# A nanobody against a DUF4402 domain-containing protein

The target is a DUF4402 domain-containing protein from a marine sediment metagenome: MSDKRELGERPSFPVASTAFAQLSFPNGATGATLIDTATLNINGVIEQIEIEISTFTDGAKTMTINIASAQNANLFNEGSLADATTHLKQALSFKNSADADFNPALVDGALTLTGTISGDPGASGGTVDVTIFYR

The starting nanobody, numbered sequentially along its chain: QVQLQESGGGLVQAGGSLRLSCAASGTLSNILLYGWYRQAPGKEREFVAAILWTGDTDYADSVKGRFTISRDNAKNTVYLQMNSLKPEDTAVYYCAVTILLFRKPGPTTYWGQGTQVTVSS

The predicted pose of the binder on its target:
């Protein structure tokens, strides 16, 4: 389990907490290796999700990111995310309804993060860094 | 749990076509992909094709341009259309489904019993 306490050791100003996971995809990814998963533990309301995707040798390949809880299989679900890009996704509470990327959710416990790459990323493989900001 | 039933195998002449079907039943949730694999006598099981829940498809190099994977979501059924068949395509073909189970590390794959495909020269 990643260390969730990193942000809790700061001065008394209120700040969002973060949870982080990295997904990895090998050179030659095919079949089951097109998918990687991680577990995140969050107690609070998710406000923002940052998805940083490494540069693929085959830049035509894209990522799909799903985040699920025991009660909601599609708490977050976004496809066609380009490589070599940091994708910032914001909850309704940070934007008006027309600009929101997902509805905020109160999360109590384990989330499953699933990444699916659309095909072989090529020689350098691929990584996806997901940071969830919550309060 | 999950059960998979393959059908559509048989004997065909080289250059011919077959269409395999695989019907999935049971507790089907959070499906990540369906796949087809094959195993020839004395060889290891090898990847043939996959269709992801997004609709994206992936193929082994040896079958690209000849085989097409598709699915019918309403019937929970995946298909493999095999054209321009060659004697080296002779194998038992297995359907697989990969699902994500909460509170269990990593995806879980369920397998069918297999269907024989024989391509005569």
């Amino acid at each position: 389990m990643s260390d969730k306490r990193e942000l809790g050791e700061r001065p008394s100003f209120p700040v969002a907490s973060t949870a982080f996971a990295q997904l990895s995809f090998p050179n030659g990814a095919t079949g089951a290796t097109l998918i990687d998963t991680a577990t995140l533990n969050i107690n609070g309301v998710i406000e923002q999700i940052e998805i940083e995707i490494s540069t693929f040798t085959d830049g035509a390949k894209t990522m799909t990111i799903n985040i699920a809880s025991a009660q909601n299989a599609n708490l977050f679900n976004e496809g066609s995310l380009a490589d070599a890009t940091t994708h910032l996704k914001q909850a309704l509470s940070f934007k008006n309804s027309a600009d929101a990327d997902f509805n905020p959710a109160l999360v109590d416990g384990a989330l499953t993060l699933t990444g699916t790459i659309s095909g072989d990323p090529g020689a350098s493989g691929g990584t996806v860094d997901v940071t969830i900001f919550y309060r | 749990q999950v059960q998979l039933q393959e059908s559509g195998g048989g004997l065909v002449q080289a250059g011919g076509s077959l269409r395999l079907s695989c019907a999935a039943s049971g507790t089907l949730s959070n499906i990540l992909l369906y796949g087809w694999y094959r195993q020839a006598p004395g060889k290891e099981r090898e990847f043939v094709a996959a269709i992801l829940w997004t609709g994206d498809t992936d193929y082994a190099d040896s079958v690209k341009g000849r085989f097409t994977i598709s699915r019918d979501n309403a019937k929970n059924t995946v298909y493999l259309q095999m054209n321009s068949l060659k004697p080296e395509d002779t194998a038992v073909y297995y359907c697989a489904v990969t699902i994500l189970l909460f509170r269990k590390p990593g995806p879980t794959t369920y397998w069918g019993q297999g269907t024989q495909v024989t391509v005569s020269s």

All structures and outcomes here are computed predictions, and none comes from an experiment.

## The CDR loops

The first design combines D58E in CDR2 with L100F and R103L in CDR3, and it ranks lower than the start. Neither nanobody is placed reliably on the target, so no contacts can explain the difference. The start remains the working design.

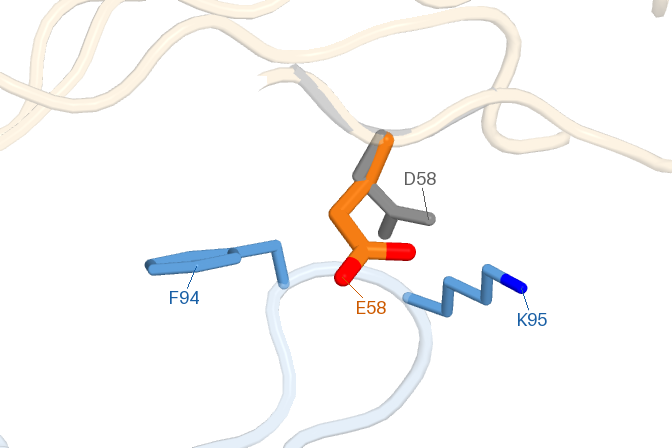
D58E near the target's Phe94 and Lys95, with the old binder laid onto the new model, the old side chain gray, the new one orange and target residues blue. The close-ups each come from a single predicted structure, whose polar contacts are dashed; the text counts only contacts that most of the models share.

With L32V in CDR1 and F102N in CDR3, the design ranks lower. The mutations shorten one hydrophobic side chain and replace an aromatic ring with a polar amide, but the placement stays uncertain and neither can be singled out.

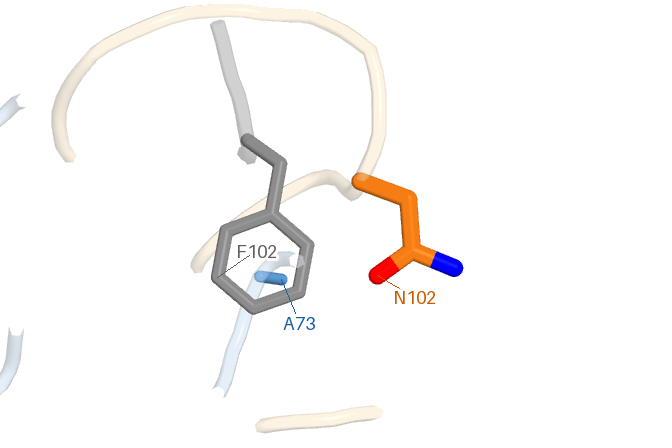
F102N near the target's Ala73, with the old binder laid onto the new model.

L100E alone also ranks below the start. It puts a charge where CDR3 had a greasy side chain. That could be costly if the position needs to be buried, though there is still no dependable complex to show it.

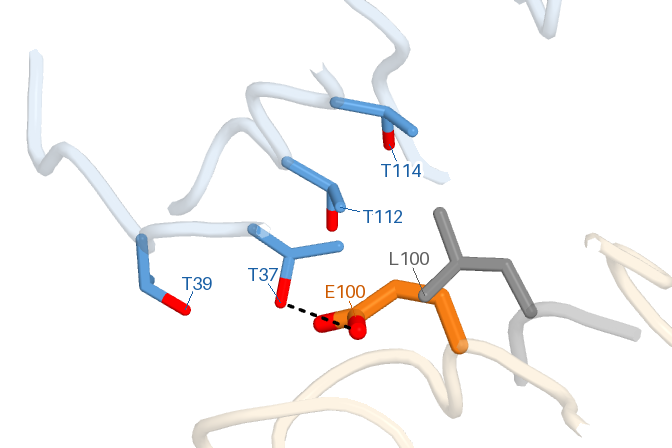
L100E with the target's Thr37, Thr39, Thr112 and Thr114.

L33G, in CDR1, lowers the ranking. Glycine removes the side chain and loosens the backbone. Either might matter, but the nanobody's position remains too uncertain to say.

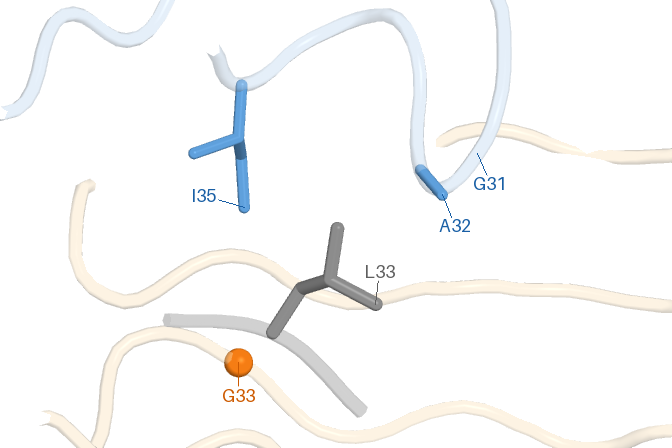
L33G with the target's Gly31, Ala32 and Ile35.

R103E reverses a charge in CDR3, ranks higher and becomes the working design. The nanobody now settles into a defined position, yet its Glu103 makes no consistent contact with the target. The contacts therefore do not explain the gain, which may come indirectly from a change in the loop's charge or shape.

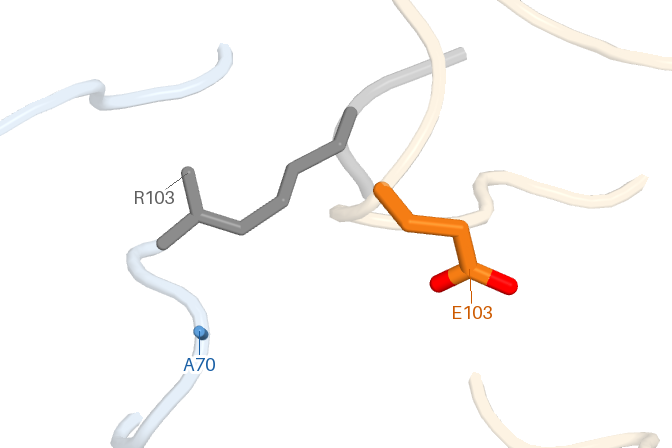
R103E with the target's Ala70.

## CDR2 and its neighboring loops

The design with L33H, L52Q and D58L ranks far lower, so the R103E design stays. In that working design, the nanobody's Leu33 rests on the target's Ile35, and its Leu52 lies against Leu34 and Thr116. Its Asp58 touches the target's Thr30 and Leu34 and hydrogen-bonds to Thr30 and the Gly31 backbone. The mutations make two hydrophobic contacts polar and remove the carboxylate. Together these changes plausibly explain why the complex is no longer well defined.

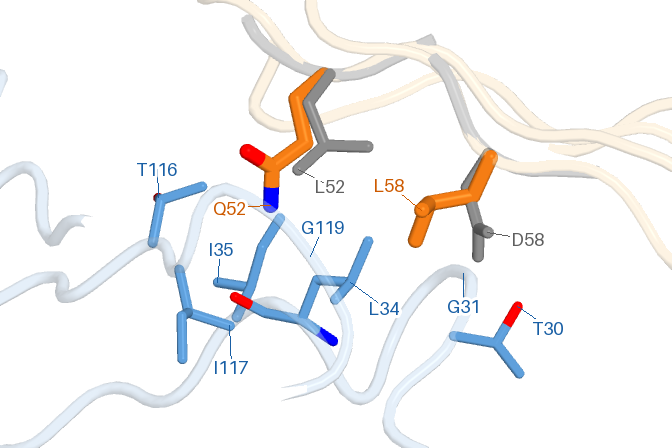
D58L and L52Q laid onto the earlier complex, near the target's Thr30, Gly31, Leu34, Ile35 and Thr116.

W53H in CDR2 ranks higher and is carried forward. The nanobody's Trp53 spreads over the target's Thr64, Asn66 and Asn77 and hydrogen-bonds to Thr116. His53 gives up the broad contact but keeps a hydrogen bond to Thr116 and sits against that residue. A smaller, more polar ring seems to suit this patch of threonines and asparagines, where extra contact area is apparently no advantage.

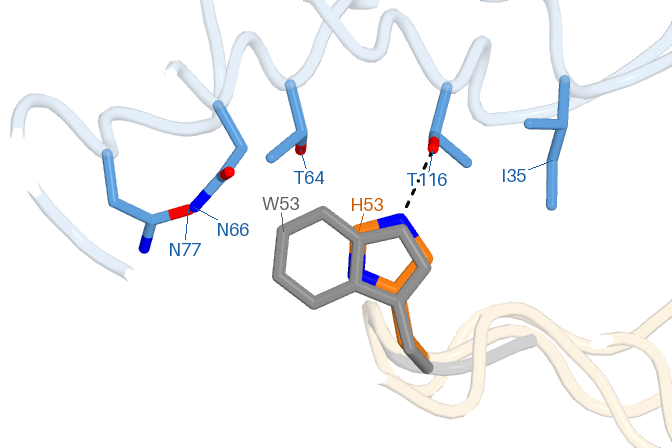
W53H with the target's Ile35, Thr64, Asn66, Asn77 and Thr116.

## CDR3 at positions 102 and 105

Adding F102L and P105H gives a higher-ranking design, and both are kept. The nanobody's Phe102 lies on the target's Ser69 and Ala70, whereas Leu102 only grazes those residues, Ala68 and Thr112. Pro105 has no lasting contact, while His105 brushes the target's Thr39, Ala110 and Thr112. Histidine offers a hydrogen-bonding group to this threonine-rich surface, and losing proline may free the loop. The new contacts are light, however, and the gain belongs to the pair.

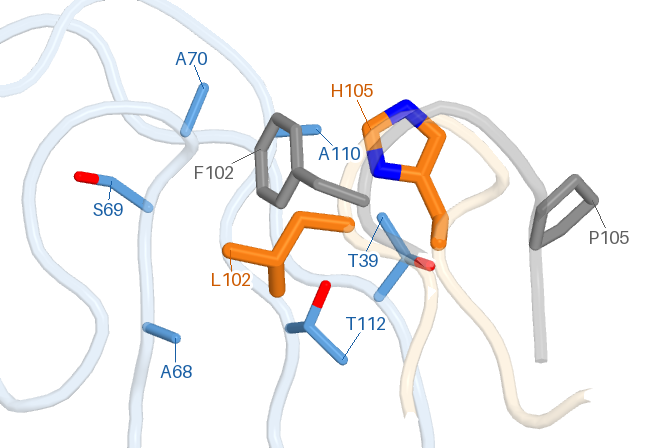
F102L and P105H with the target's Thr39, Ala68, Ser69, Ala70, Ala110 and Thr112.

## Around the target's Leu34 and Ile35

L32Q, L52H and L100M together rank far below the working design. The three nanobody leucines, one from each CDR, cover the target's Ile35, Leu34 and Thr112 respectively. After the mutations, no reliable arrangement is found. Polar groups facing Ile35 and Leu34 are a likely cause, although the more flexible methionine may contribute.

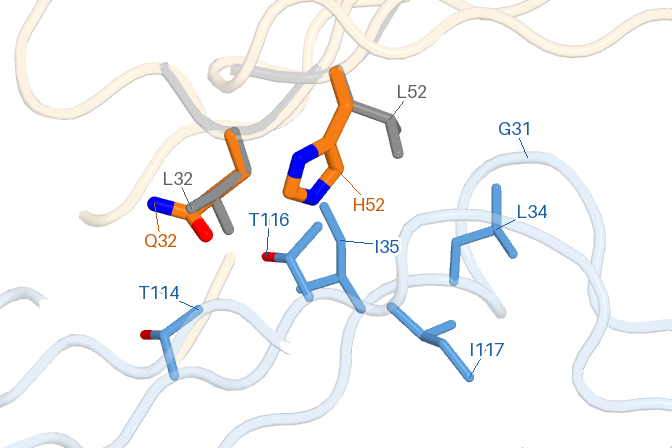
L52H and L32Q laid onto the earlier complex, near the target's Gly31, Leu34, Ile35 and Thr116.

The ranking drops far lower with L52R, T54Q and L102Y, and the nanobody's placement becomes uncertain. In the working design, Leu52 meets the target's Leu34, Thr54 fits against Thr64 and Thr116, and Leu102 skims the region around Ala70. All three replacements are larger, and arginine would bring a charge to a hydrophobic contact. Crowding and mismatched polarity are both possible.

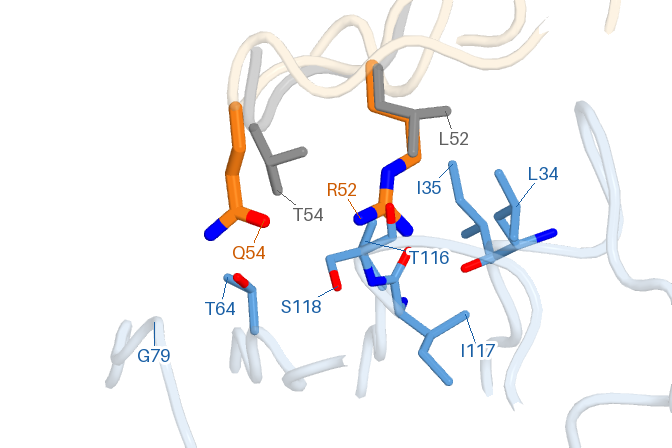
L52R and T54Q laid onto the earlier complex, near the target's Leu34, Thr64, Thr116 and Ser118.

Next come L52W and D58V, which rank far lower and leave the complex unresolved. Tryptophan is hydrophobic but much bulkier than the leucine that fits against the target's Leu34. Valine cannot reproduce the hydrogen bonds from the nanobody's Asp58 to Thr30 and the Gly31 backbone. Simply making this part of CDR2 greasier does not appear to help.

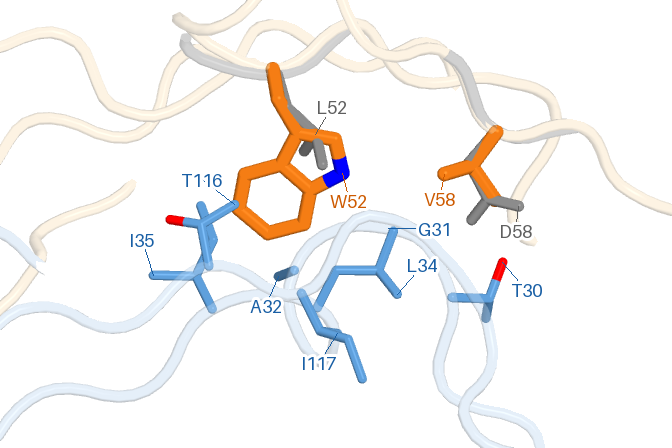
L52W and D58V laid onto the earlier complex, near the target's Thr30, Gly31, Leu34 and Thr116.

A50Y in CDR2 with L100V in CDR3 ranks lower, and the working design stands. The nanobody's Ala50 just reaches the target's Gly31, whereas Tyr50 presses on Thr30 and Leu34. Position 100 trades the target's Thr112 for Thr37.

The surrounding contacts shift too. The nanobody's Leu33 leaves Ala32 and Ile35 for Gly31, and its framework Phe47 loses Thr30, while its Leu52 picks up Ser118 and its Thr98 picks up Ile35. This suggests that a larger residue at 50, a shorter one at 100, or both, nudge the nanobody into a less favorable fit.

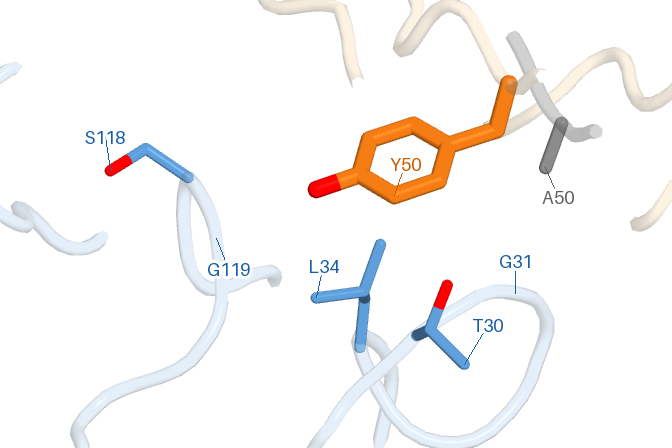
A50Y with the target's Thr30, Gly31, Leu34, Ser118 and Gly119.

The CDR2 pair L52V and D56N ranks far lower. The nanobody's Leu52 and Asp56 contact the target's Leu34 and Ser118 respectively, and the mutant has no dependable placement. Both changes look conservative, but valine has less reach than leucine and asparagine lacks aspartate's charge. Their effects cannot be separated.

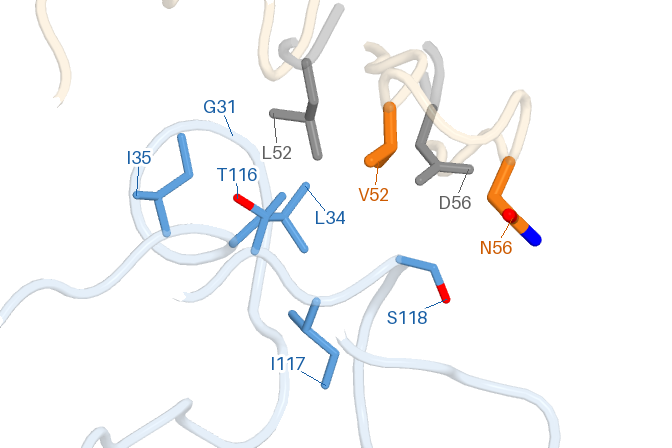
L52V and D56N near the target's Gly31, Leu34, Ile35, Thr116 and Ser118.

## CDR3 and CDR1 beside the target's helix

With T98I, G106S and T108V in CDR3, the design ranks higher and becomes the working design. The nanobody's Thr98 has no persistent contact, but Ile98 rests on Ala32 in the target's helix, a natural nonpolar pairing. Ser106 loses the glycine's faint contact with the target's Thr37, and position 108 makes no stable contact before or after.

Nearby, the nanobody's Leu33 exchanges Ala32 for Gly31, its Leu102 gains Ala73, and its His105 settles onto Ala110. Ile98 offers the most direct explanation, but the other mutations could help by shaping the loop.

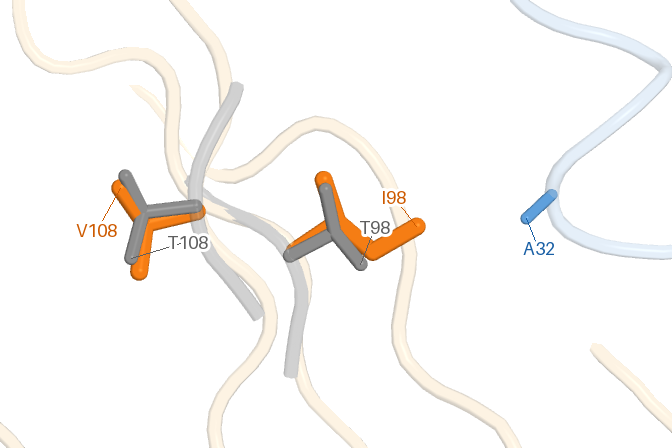
T98I and T108V, shown with the target's Ala32.

A design carrying L32P, L33Q and L52T ranks far lower and is set aside. In the working design, the nanobody's Leu32 and Leu33 both lie on the target's Ile35, with Leu33 also on Gly31, and its Leu52 covers Leu34. Proline constrains the CDR1 backbone, glutamine adds polarity, and threonine is shorter and more polar than leucine. The complex loses definition, probably because this hydrophobic cluster is disrupted.

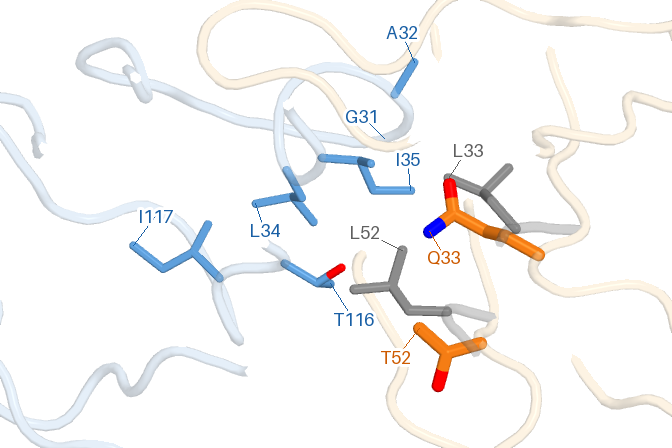
L33Q and L52T laid onto the earlier complex, near the target's Gly31, Ala32, Leu34, Ile35 and Thr116.

## The whole interface

The best design carries W53H, T98I, F102L, R103E, P105H, G106S and T108V. It ranks far higher than the start, and its interface is predicted with confidence.

Its sequence is: QVQLQESGGGLVQAGGSLRLSCAASGTLSNILLYGWYRQAPGKEREFVAAILHTGDTDYADSVKGRFTISRDNAKNTVYLQMNSLKPEDTAVYYCAVIILLLEKHSPVTYWGQGTQVTVSS

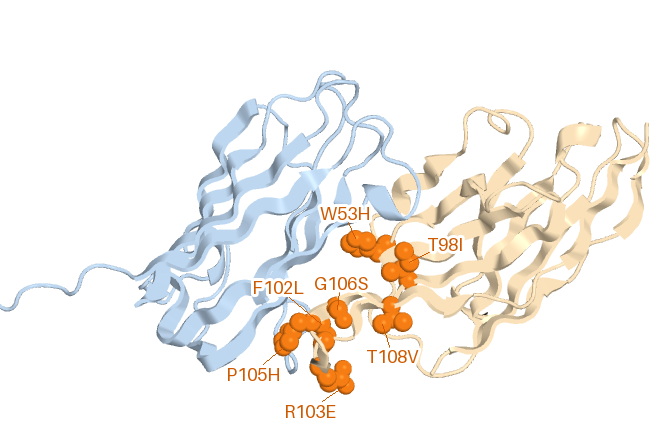
The final complex, with the target pale blue, the binder pale orange and the side chains that differ from the start as orange spheres.

The predictions favor aliphatic side chains over the target's Ala32, Leu34 and Ile35, supplied by the nanobody's Ile98, Leu52, and Leu32 with Leu33. Its framework Phe47 covers the adjacent Thr30 and Gly31. Every design that replaces Leu52 ranks far lower, whether the substitute is polar, charged, larger or smaller, although each also carries other mutations.

Around this core, the predictions favor compact polar groups. The nanobody's Asp58 hydrogen-bonds to the target's Thr30 and Gly31 backbone, and its His53 to Thr116. Its Thr54 lies against Thr64 and Thr116, and its Asp56 against Ser118.

CDR3 covers the neighboring strands and loop with medium-sized side chains. Leu100 rests on the target's Thr112, Leu102 on Ala70 and Ala73, and Pro107 on Thr37, while His105 touches Ala110 and hydrogen-bonds to Thr112. Glutamate is preferred to arginine at nanobody position 103, despite making no steady contact.

The predictions argue against replacing the nanobody's leucines at 32, 33, 52 and 100, giving up Asp58, or adding bulk at 50 and 52. Most of those cautions rest on combined mutations, whereas the preferences for His53 and Glu103 each come from a single change.